# Nanobody design against a Psychroflexus exonuclease domain-containing protein

Target sequence: MNWLKNIFTDTSNYPDYWKDYAAAFQQKNKQRVVVLDSETTGLNPAKDKILSIGAVALHETIISVKDQFSVLVKQDFNSAESVLIHGIVKNSSHDYLTEAEAIQQLLEFIGSAKIIGHHIQFDIHMINLVLKKLNLPNLKNKVEDTSDLYAKFKGVHHPIQKSLDDLCTEFNIPKKDRHTALGDAFLTAQVYQRLLIQ

Starting nanobody, numbered sequentially along the chain: QVQLVESGGGLVQAGGSLRLSCAASGFAISLNWMYWYRQAPGKEREWVAAINRDGSYTEYADSVKGRFTISRDNAKNTVYLQMNSLKPEDTAVYYCYVGNKGEYWGQGTQVTVSA

Structure prediction before any mutation:
Amino acid sequence: MNWLKNIFTDTSNYPDYWKDYAAAFQQKNKQRVVVLDSETTGLNPAKDKILSIGAVALHETIISVKDQFSVLVKQDFNSAESVLIHGIVKNSSHDYLTEAEAIQQLLEFIGSAKIIGHHIQFDIHMINLVLKKLNLPNLKNKVEDTSDLYAKFKGVHHPIQKSLDDLCTEFNIPKKDRHTALGDAFLTAQVYQRLLIQ
Amino acid sequence: QVQLVESGGGLVQAGGSLRLSCAASGFAISLNWMYWYRQAPGKEREWVAAINRDGSYTEYADSVKGRFTISRDNAKNTVYLQMNSLKPEDTAVYYCYVGNKGEYWGQGTQVTVSA
Repeated sequence: MNWLKNIFTDTSNYPDYWKDYAAAFQQKNKQRVVVLDSETTGLNPAKDKILSIGAVALHETIISVKDQFSVLVKQDFNSAESVLIHGIVKNSSHDYLTEAEAIQQLLEFIGSAKIIGHHIQFDIHMINLVLKKLNLPNLKNKVEDTSDLYAKFKGVHHPIQKSLDDLCTEFNIPKKDRHTALGDAFLTAQVYQRLLIQ
Repeated sequence: QVQLVESGGGLVQAGGSLRLSCAASGFAISLNWMYWYRQAPGKEREWVAAINRDGSYTEYADSVKGRFTISRDNAKNTVYLQMNSLKPEDTAVYYCYVGNKGEYWGQGTQVTVSA
């Protein structure tokens, strides 16, 4: 009955942190959802790079402030790029992780949870590019976009392209801490809560 | 940086056809839903058409259903709007749009349909 499943889930050649991540899908916690956002140098997957990742968990639709994740990712840049990137990340005094270290911590944090985000397909794609560099498979998590959820909320057939700012305004969510990965993840989590209550 | 550049607008008689193009740069359209909007003189900008990431799903405003077709070529990073059976009420500036970590609009291309 499960021999095909065991063949397709055999990860014996991967690092232990990947094996633990993959094993978590045997015991899914359907009550935990992770809202994720990233900051990048731009929107072109062929050249742009992840600078930070922020995430916050919900447990049974309640935002768990203590269950959060925030990392800065070390990237190789020239001097002009470094100046611009310090402005984007807004915190030059924090310790930076390598891509490998960031991925390990991210996989440990997200586990088997469903991933939520605003325009999340871009973030998932960028994370999968880092996994590919590490010779690891793509993320296994289910993914849902707040644009799709908002379309269902309004009863339309396609994602409504509203900015995070516009959604926060519509739901009367104060737009504090915009433009950090964790800040945006927290705002997105509040939008998500509003979309579920309806 | 993200750019969207529309082309293919012009003057056409009622019943005629035009094909608009939207050339994108600075991002991959393959990761995004892509949209056409229009704005007639003295009116608010209105949604016209949408297409999903791989082009398997399209949707249109009621006023253009059956006459307009949105399509995409992800290899050329370009979106198209084929406009057939044009009517004077289709006269507007047509804009390409994408929502990703921000909202990005093209400069627009003028379409004028004479009676």

All structures here are computed models, and the binding outcomes drawn from them are predicted rather than measured.

1. E59Q with E103R is predicted to impair binding severely, so the starting design stays. In that design, CDR2 Glu59 rests against the target's loop residues His157 and His158, while CDR3 Glu103 sits near the like-charged target Asp166. Arginine could in principle relieve that repulsion, but the variant has no reliably modelled position on the target, and the two mutations cannot be judged separately.

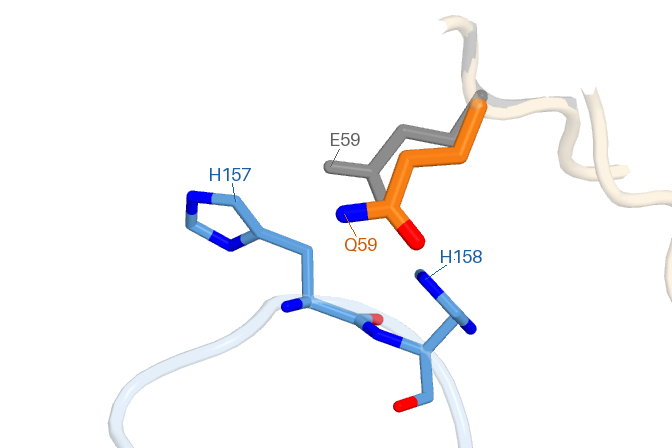
E59Q beside target His157 and His158, with the variant laid onto the earlier design's pose, the old side chain gray, the new one orange and target residues blue. In every panel, a dashed line is a polar contact in that particular model; the text goes by what most predictions agree on, which may be fewer bonds.

2. The calculation strongly disfavors Y57Q with K101L. Before the change, binder Tyr57 contacts target His157, and binder Lys101 forms salt bridges with target Asp37 and Asp123 while lying against Leu43 and Phe122. The variant cannot be placed with confidence. Leucine offers a nonpolar surface but no charge to pair with the aspartates, a plausible cause of the drop, though Y57Q may contribute.

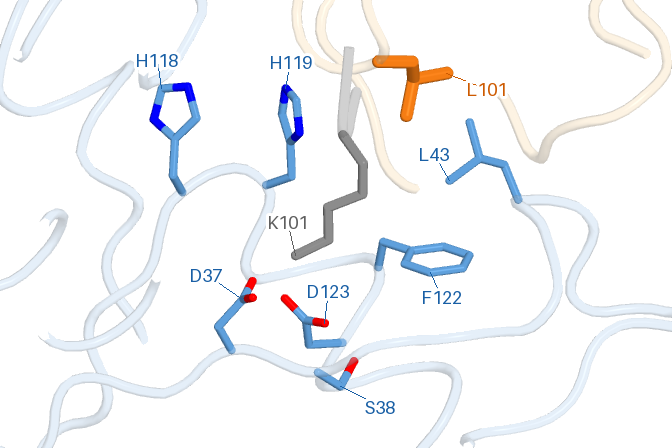
K101L among target residues including Asp37, Leu43, Phe122 and Asp123.

3. The variant carrying G26S and R53D is expected to be a much weaker binder. In the starting design, CDR1 Gly26 only grazes target Leu43 and Asn44, and CDR2 Arg53 leans on Gln121 in a target helix. Serine restricts the backbone more than glycine, and aspartate shortens position 53 and reverses its charge. Either could matter, but the new complex is too uncertain to tell.

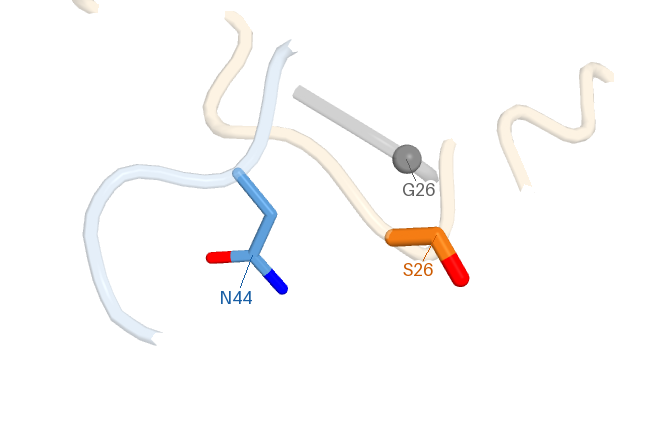
G26S next to target Asn44.

4. R53W with Y104D is predicted to diminish binding sharply. Binder Arg53, beside target Gln121, becomes a bulky neutral ring, and CDR3 Tyr104, which covers target Leu43, becomes a small acid. No dependable pose emerges. A carboxylate is a poor partner for leucine, and tryptophan loses arginine's charge, so both changes are suspect.

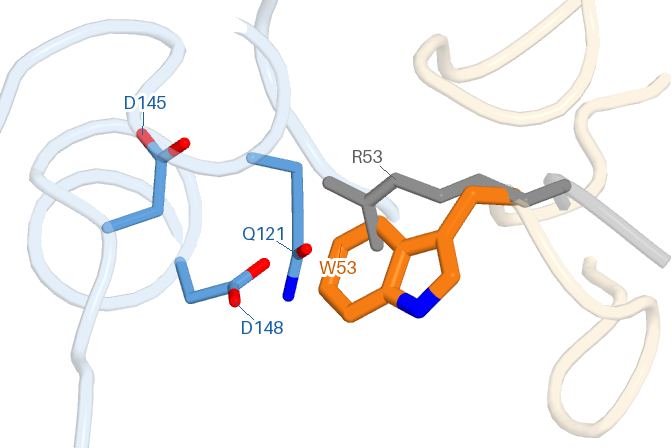
R53W with target Gln121, Asp145 and Asp148.

5. Y57N with N100A is predicted to improve binding, and both mutations carry forward as the best design so far. Binder Asn57 gives up the tyrosine's contact with target His157. Binder Ala100 only brushes target Leu43 and His119, whereas Asn100 sat against Leu43. Next door, however, binder Lys101 gains a hydrogen bond to the backbone of target His118 and a contact with His119. The benefit may therefore be indirect, through a better-seated lysine.

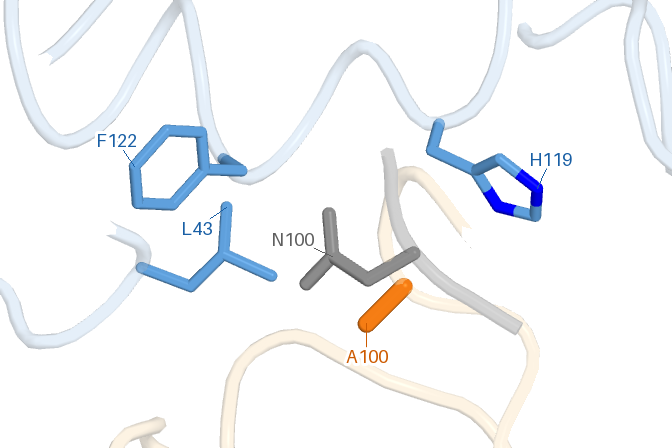
N100A near target Leu43, His119 and Phe122.

6. F27W with Y104F is heavily disfavored by the calculation relative to the best design so far. Both binder positions touch target Leu43 before and after, so the contacts do not explain the result. Tryptophan adds bulk in CDR1 and phenylalanine removes a hydroxyl in CDR3, but neither effect is isolated.

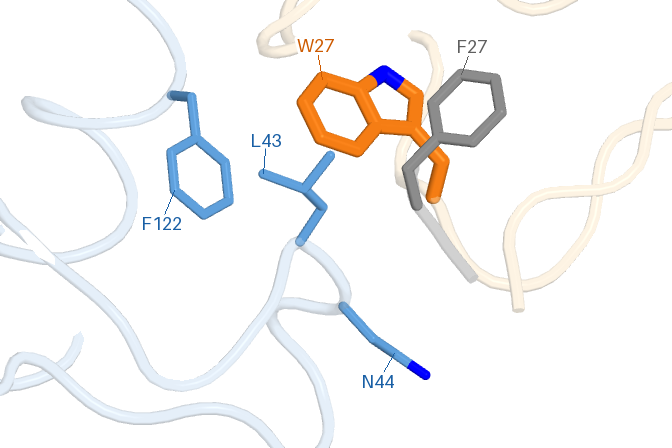
F27W with target Leu43, Asn44 and Phe122.

7. Combining W33F with Y104F is expected to give a far weaker binder. In the best design so far, CDR1 Trp33 lies against target Pro159 and binder Tyr104 against target Leu43. Both positions stay aromatic, yet the variant's placement is unreliable. Y104F also appears in variant 6, which suggests that the hydroxyl matters, although the smaller ring at 33 could equally be responsible here.

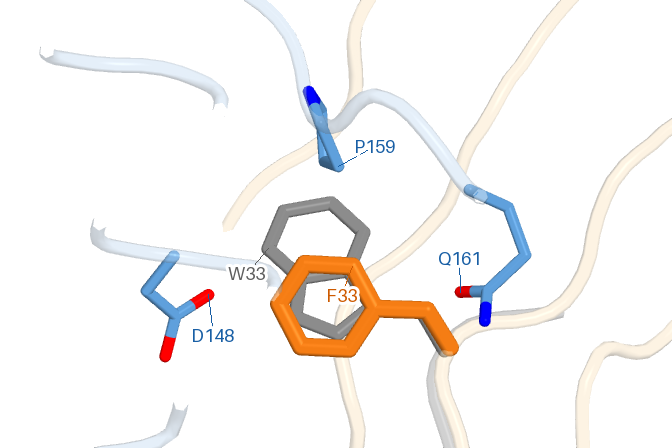
W33F with target Asp148, Pro159 and Gln161.

8. Together, G26I, A100R and Y104K are predicted to impair binding greatly. Binder Gly26 by now forms a backbone-to-backbone hydrogen bond with target Asn44, which a branched side chain might disturb. Binder Ala100 skims target Leu43 and His119, and binder Tyr104 rests on Leu43. Replacing them crowds positive charge around the binder's Lys101, beside a nonpolar target residue. With no trustworthy pose for the variant, these remain guesses.

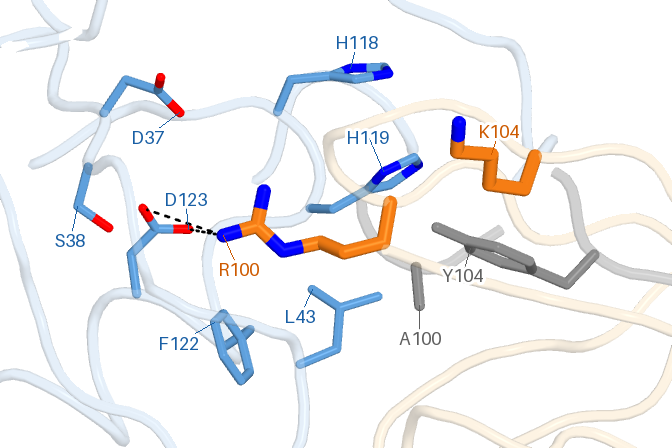
A100R and Y104K among target residues including Asp37, Leu43, His119, Phe122 and Asp123.

9. F27L with Y104W leaves predicted binding about the same and is not carried forward. Binder Leu27 and Trp104 both keep their predecessors' contact with target Leu43. This patch evidently accepts some other nonpolar pairings, although variant 6 shows that hydrophobicity alone is not enough.

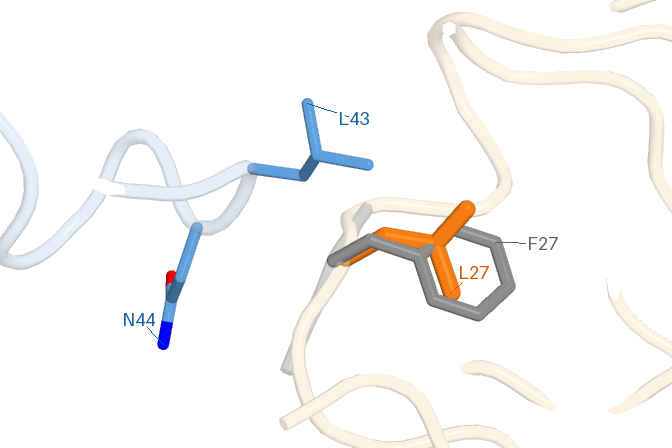
F27L beside target Leu43 and Asn44.

10. The calculation disfavors L31F with G99I. In CDR1, Phe31 keeps leucine's contacts with target Phe122 and His125 and adds Pro45 and Gln121. In CDR3, Ile99 touches target His119, Gln161 and Lys162 but lacks glycine's backbone hydrogen bond to His119. Binder Arg53 gains a salt bridge with target Asp148, while binder Tyr97 and Lys101 lose their hydrogen bonds to the target backbone at Gln161 and His118. The lost bonds may outweigh the added contact.

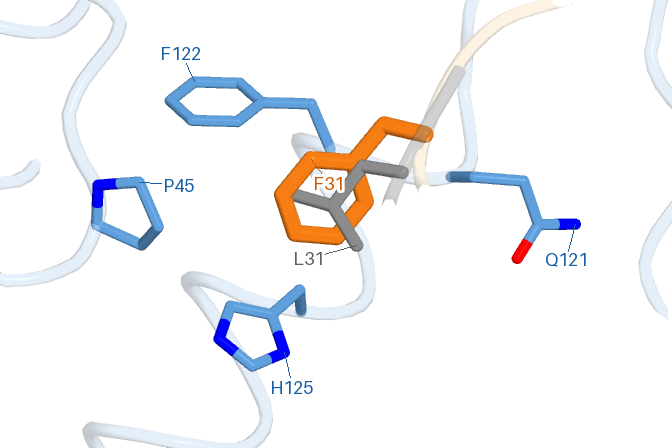
L31F with target Pro45, Gln121, Phe122 and His125.

11. L31D with G99E is predicted to boost binding, giving a new best design so far. Binder Asp31 stays against target Phe122 and His125, reaches Gln121 and adds a hydrogen bond to His125. Binder Glu99 hydrogen-bonds to target His119, as glycine's backbone did, and also contacts Gln161. Binder Arg53 again pairs with target Asp148, while binder Tyr97 and Glu103 lose hydrogen bonds to the target backbone. The contrast with variant 10 suggests that these histidine-bearing sites prefer hydrogen-bond acceptors to nonpolar bulk.

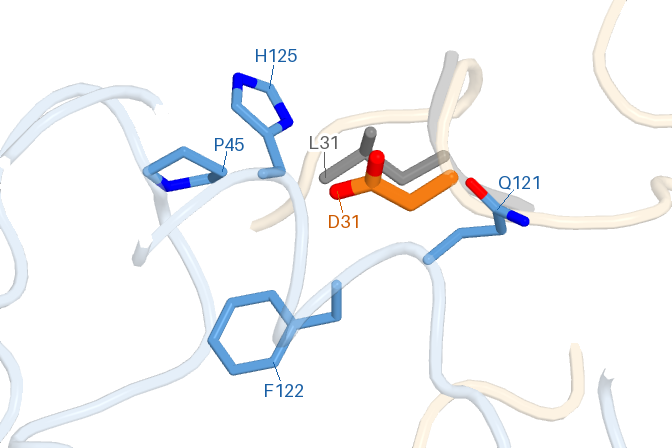
L31D with target Pro45, Gln121, Phe122 and His125.

12. The variant with N32A, A100I and E103R is expected to be a stronger binder, and all three mutations are kept. Binder Arg103 forms a salt bridge with target Asp166, where Glu103 had no lasting contact. Binder Ile100 reaches target Phe122, whereas alanine only brushed Leu43. Binder position 32 has no steady target partner either way. Binder Glu99 also trades its hydrogen bond with target His119 for one to the Ser163 backbone. Charge pairing and nonpolar contact probably both help.

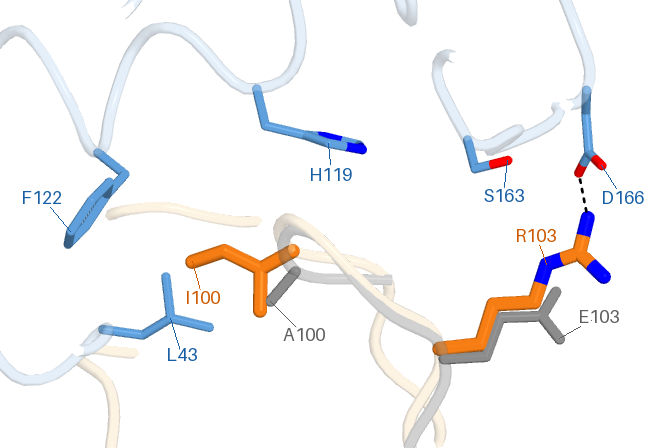
E103R and A100I with target Leu43, His119, Phe122, Ser163 and Asp166.

13. G26Y, R53Q and E59W together make little difference to predicted binding, so the best design so far stands. Binder Tyr26 loses the backbone hydrogen bond to target Asn44. Binder Gln53 replaces salt bridges to target Asp145 and Asp148 with a hydrogen bond to Asp148. Binder position 59 shifts from target His157 and His158 to Pro159, and binder Trp33 gains contact with target Asp148, Ala151 and Gln161. Gains and losses appear to cancel.

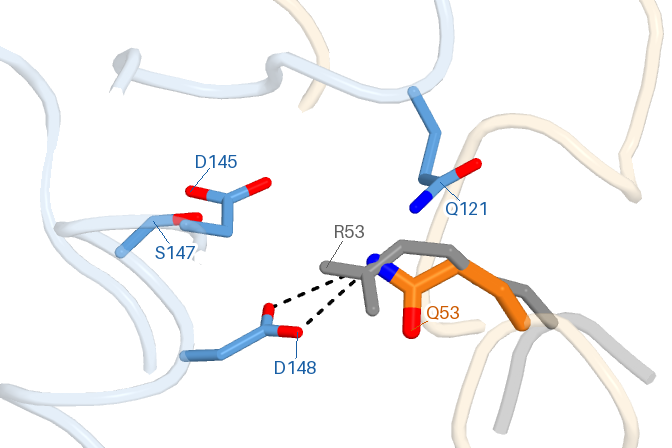
R53Q with target Gln121, Asp145, Ser147 and Asp148.

14. D31F with K101E is predicted to diminish binding drastically. Binder Phe31 adds contact with target Pro45 but loses the hydrogen bond to His125. Binder Glu101 forfeits the salt bridges to target Asp37 and Asp123 and the bond to the His118 backbone, and puts negative charge near Asp37. The charge reversal is the likelier cause, consistent with variant 2, though it is not tested alone.

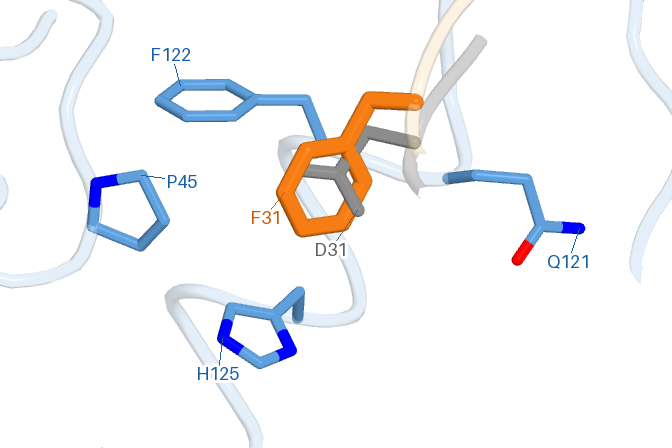
D31F with target Pro45, Gln121, Phe122 and His125.

15. D31L with E99G, which restores both starting residues, is strongly disfavored by the calculation. Binder Leu31 still touches target Phe122 and His125 but loses the His125 hydrogen bond and the Gln121 contact. Binder Gly99 recovers its backbone bond to target His119 but gives up glutamate's bonds to the Lys162 and Ser163 backbone. Binder Trp33 also loses a hydrogen bond to target Asp148. This supports the acidic pair from variant 11 without showing which member matters more.

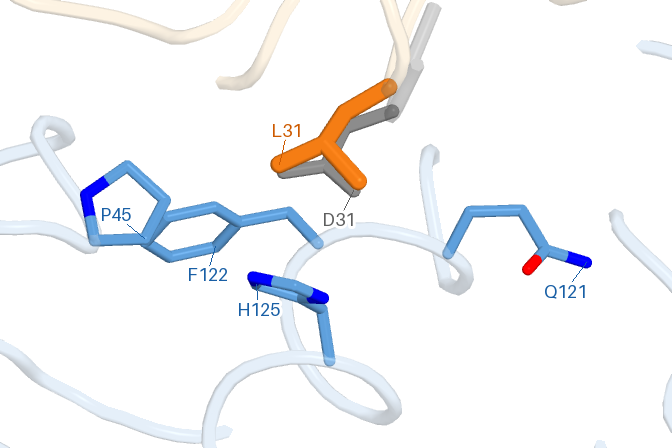
D31L with target Pro45, Gln121, Phe122 and His125.

The best design overall is variant 12, which differs from the start by L31D, N32A, Y57N, G99E, N100I and E103R. It is expected to be a much stronger binder than the starting nanobody, and its interface is modelled with confidence.

Final sequence: QVQLVESGGGLVQAGGSLRLSCAASGFAISDAWMYWYRQAPGKEREWVAAINRDGSNTEYADSVKGRFTISRDNAKNTVYLQMNSLKPEDTAVYYCYVEIKGRYWGQGTQVTVSA

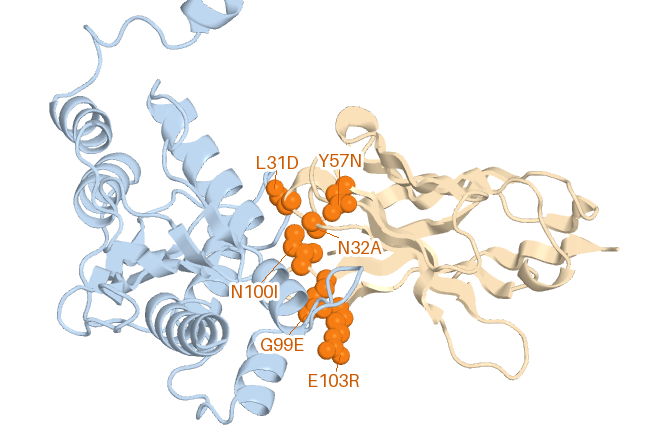
The whole final complex, with the target pale blue, the binder pale orange and the side chains that differ from the start as orange spheres.

Against this target, the predictions favor positive binder side chains facing the target's aspartates: Lys101 at Asp37 and Asp123, Arg103 at Asp166, and Arg53 at Asp145 and Asp148. Glutamine at 53 is tolerated in one combination, and Arg103 does not guarantee a gain, as variant 1 shows. The predictions also favor acidic hydrogen-bond acceptors at binder positions 31 and 99, facing target His125 and the Lys162–Ser163 backbone.

Around these polar contacts, the favored design keeps binder Phe27 and Tyr104 on target Leu43, binder Ile100 on target Phe122, and binder Trp33 and Tyr35 along the target's Pro159–Gln161 loop. Because mutations always come in groups, the cautions are inferences: avoid removing or reversing the charge at binder position 101, placing nonpolar bulk at both 31 and 99, or putting a charged residue or phenylalanine at 104.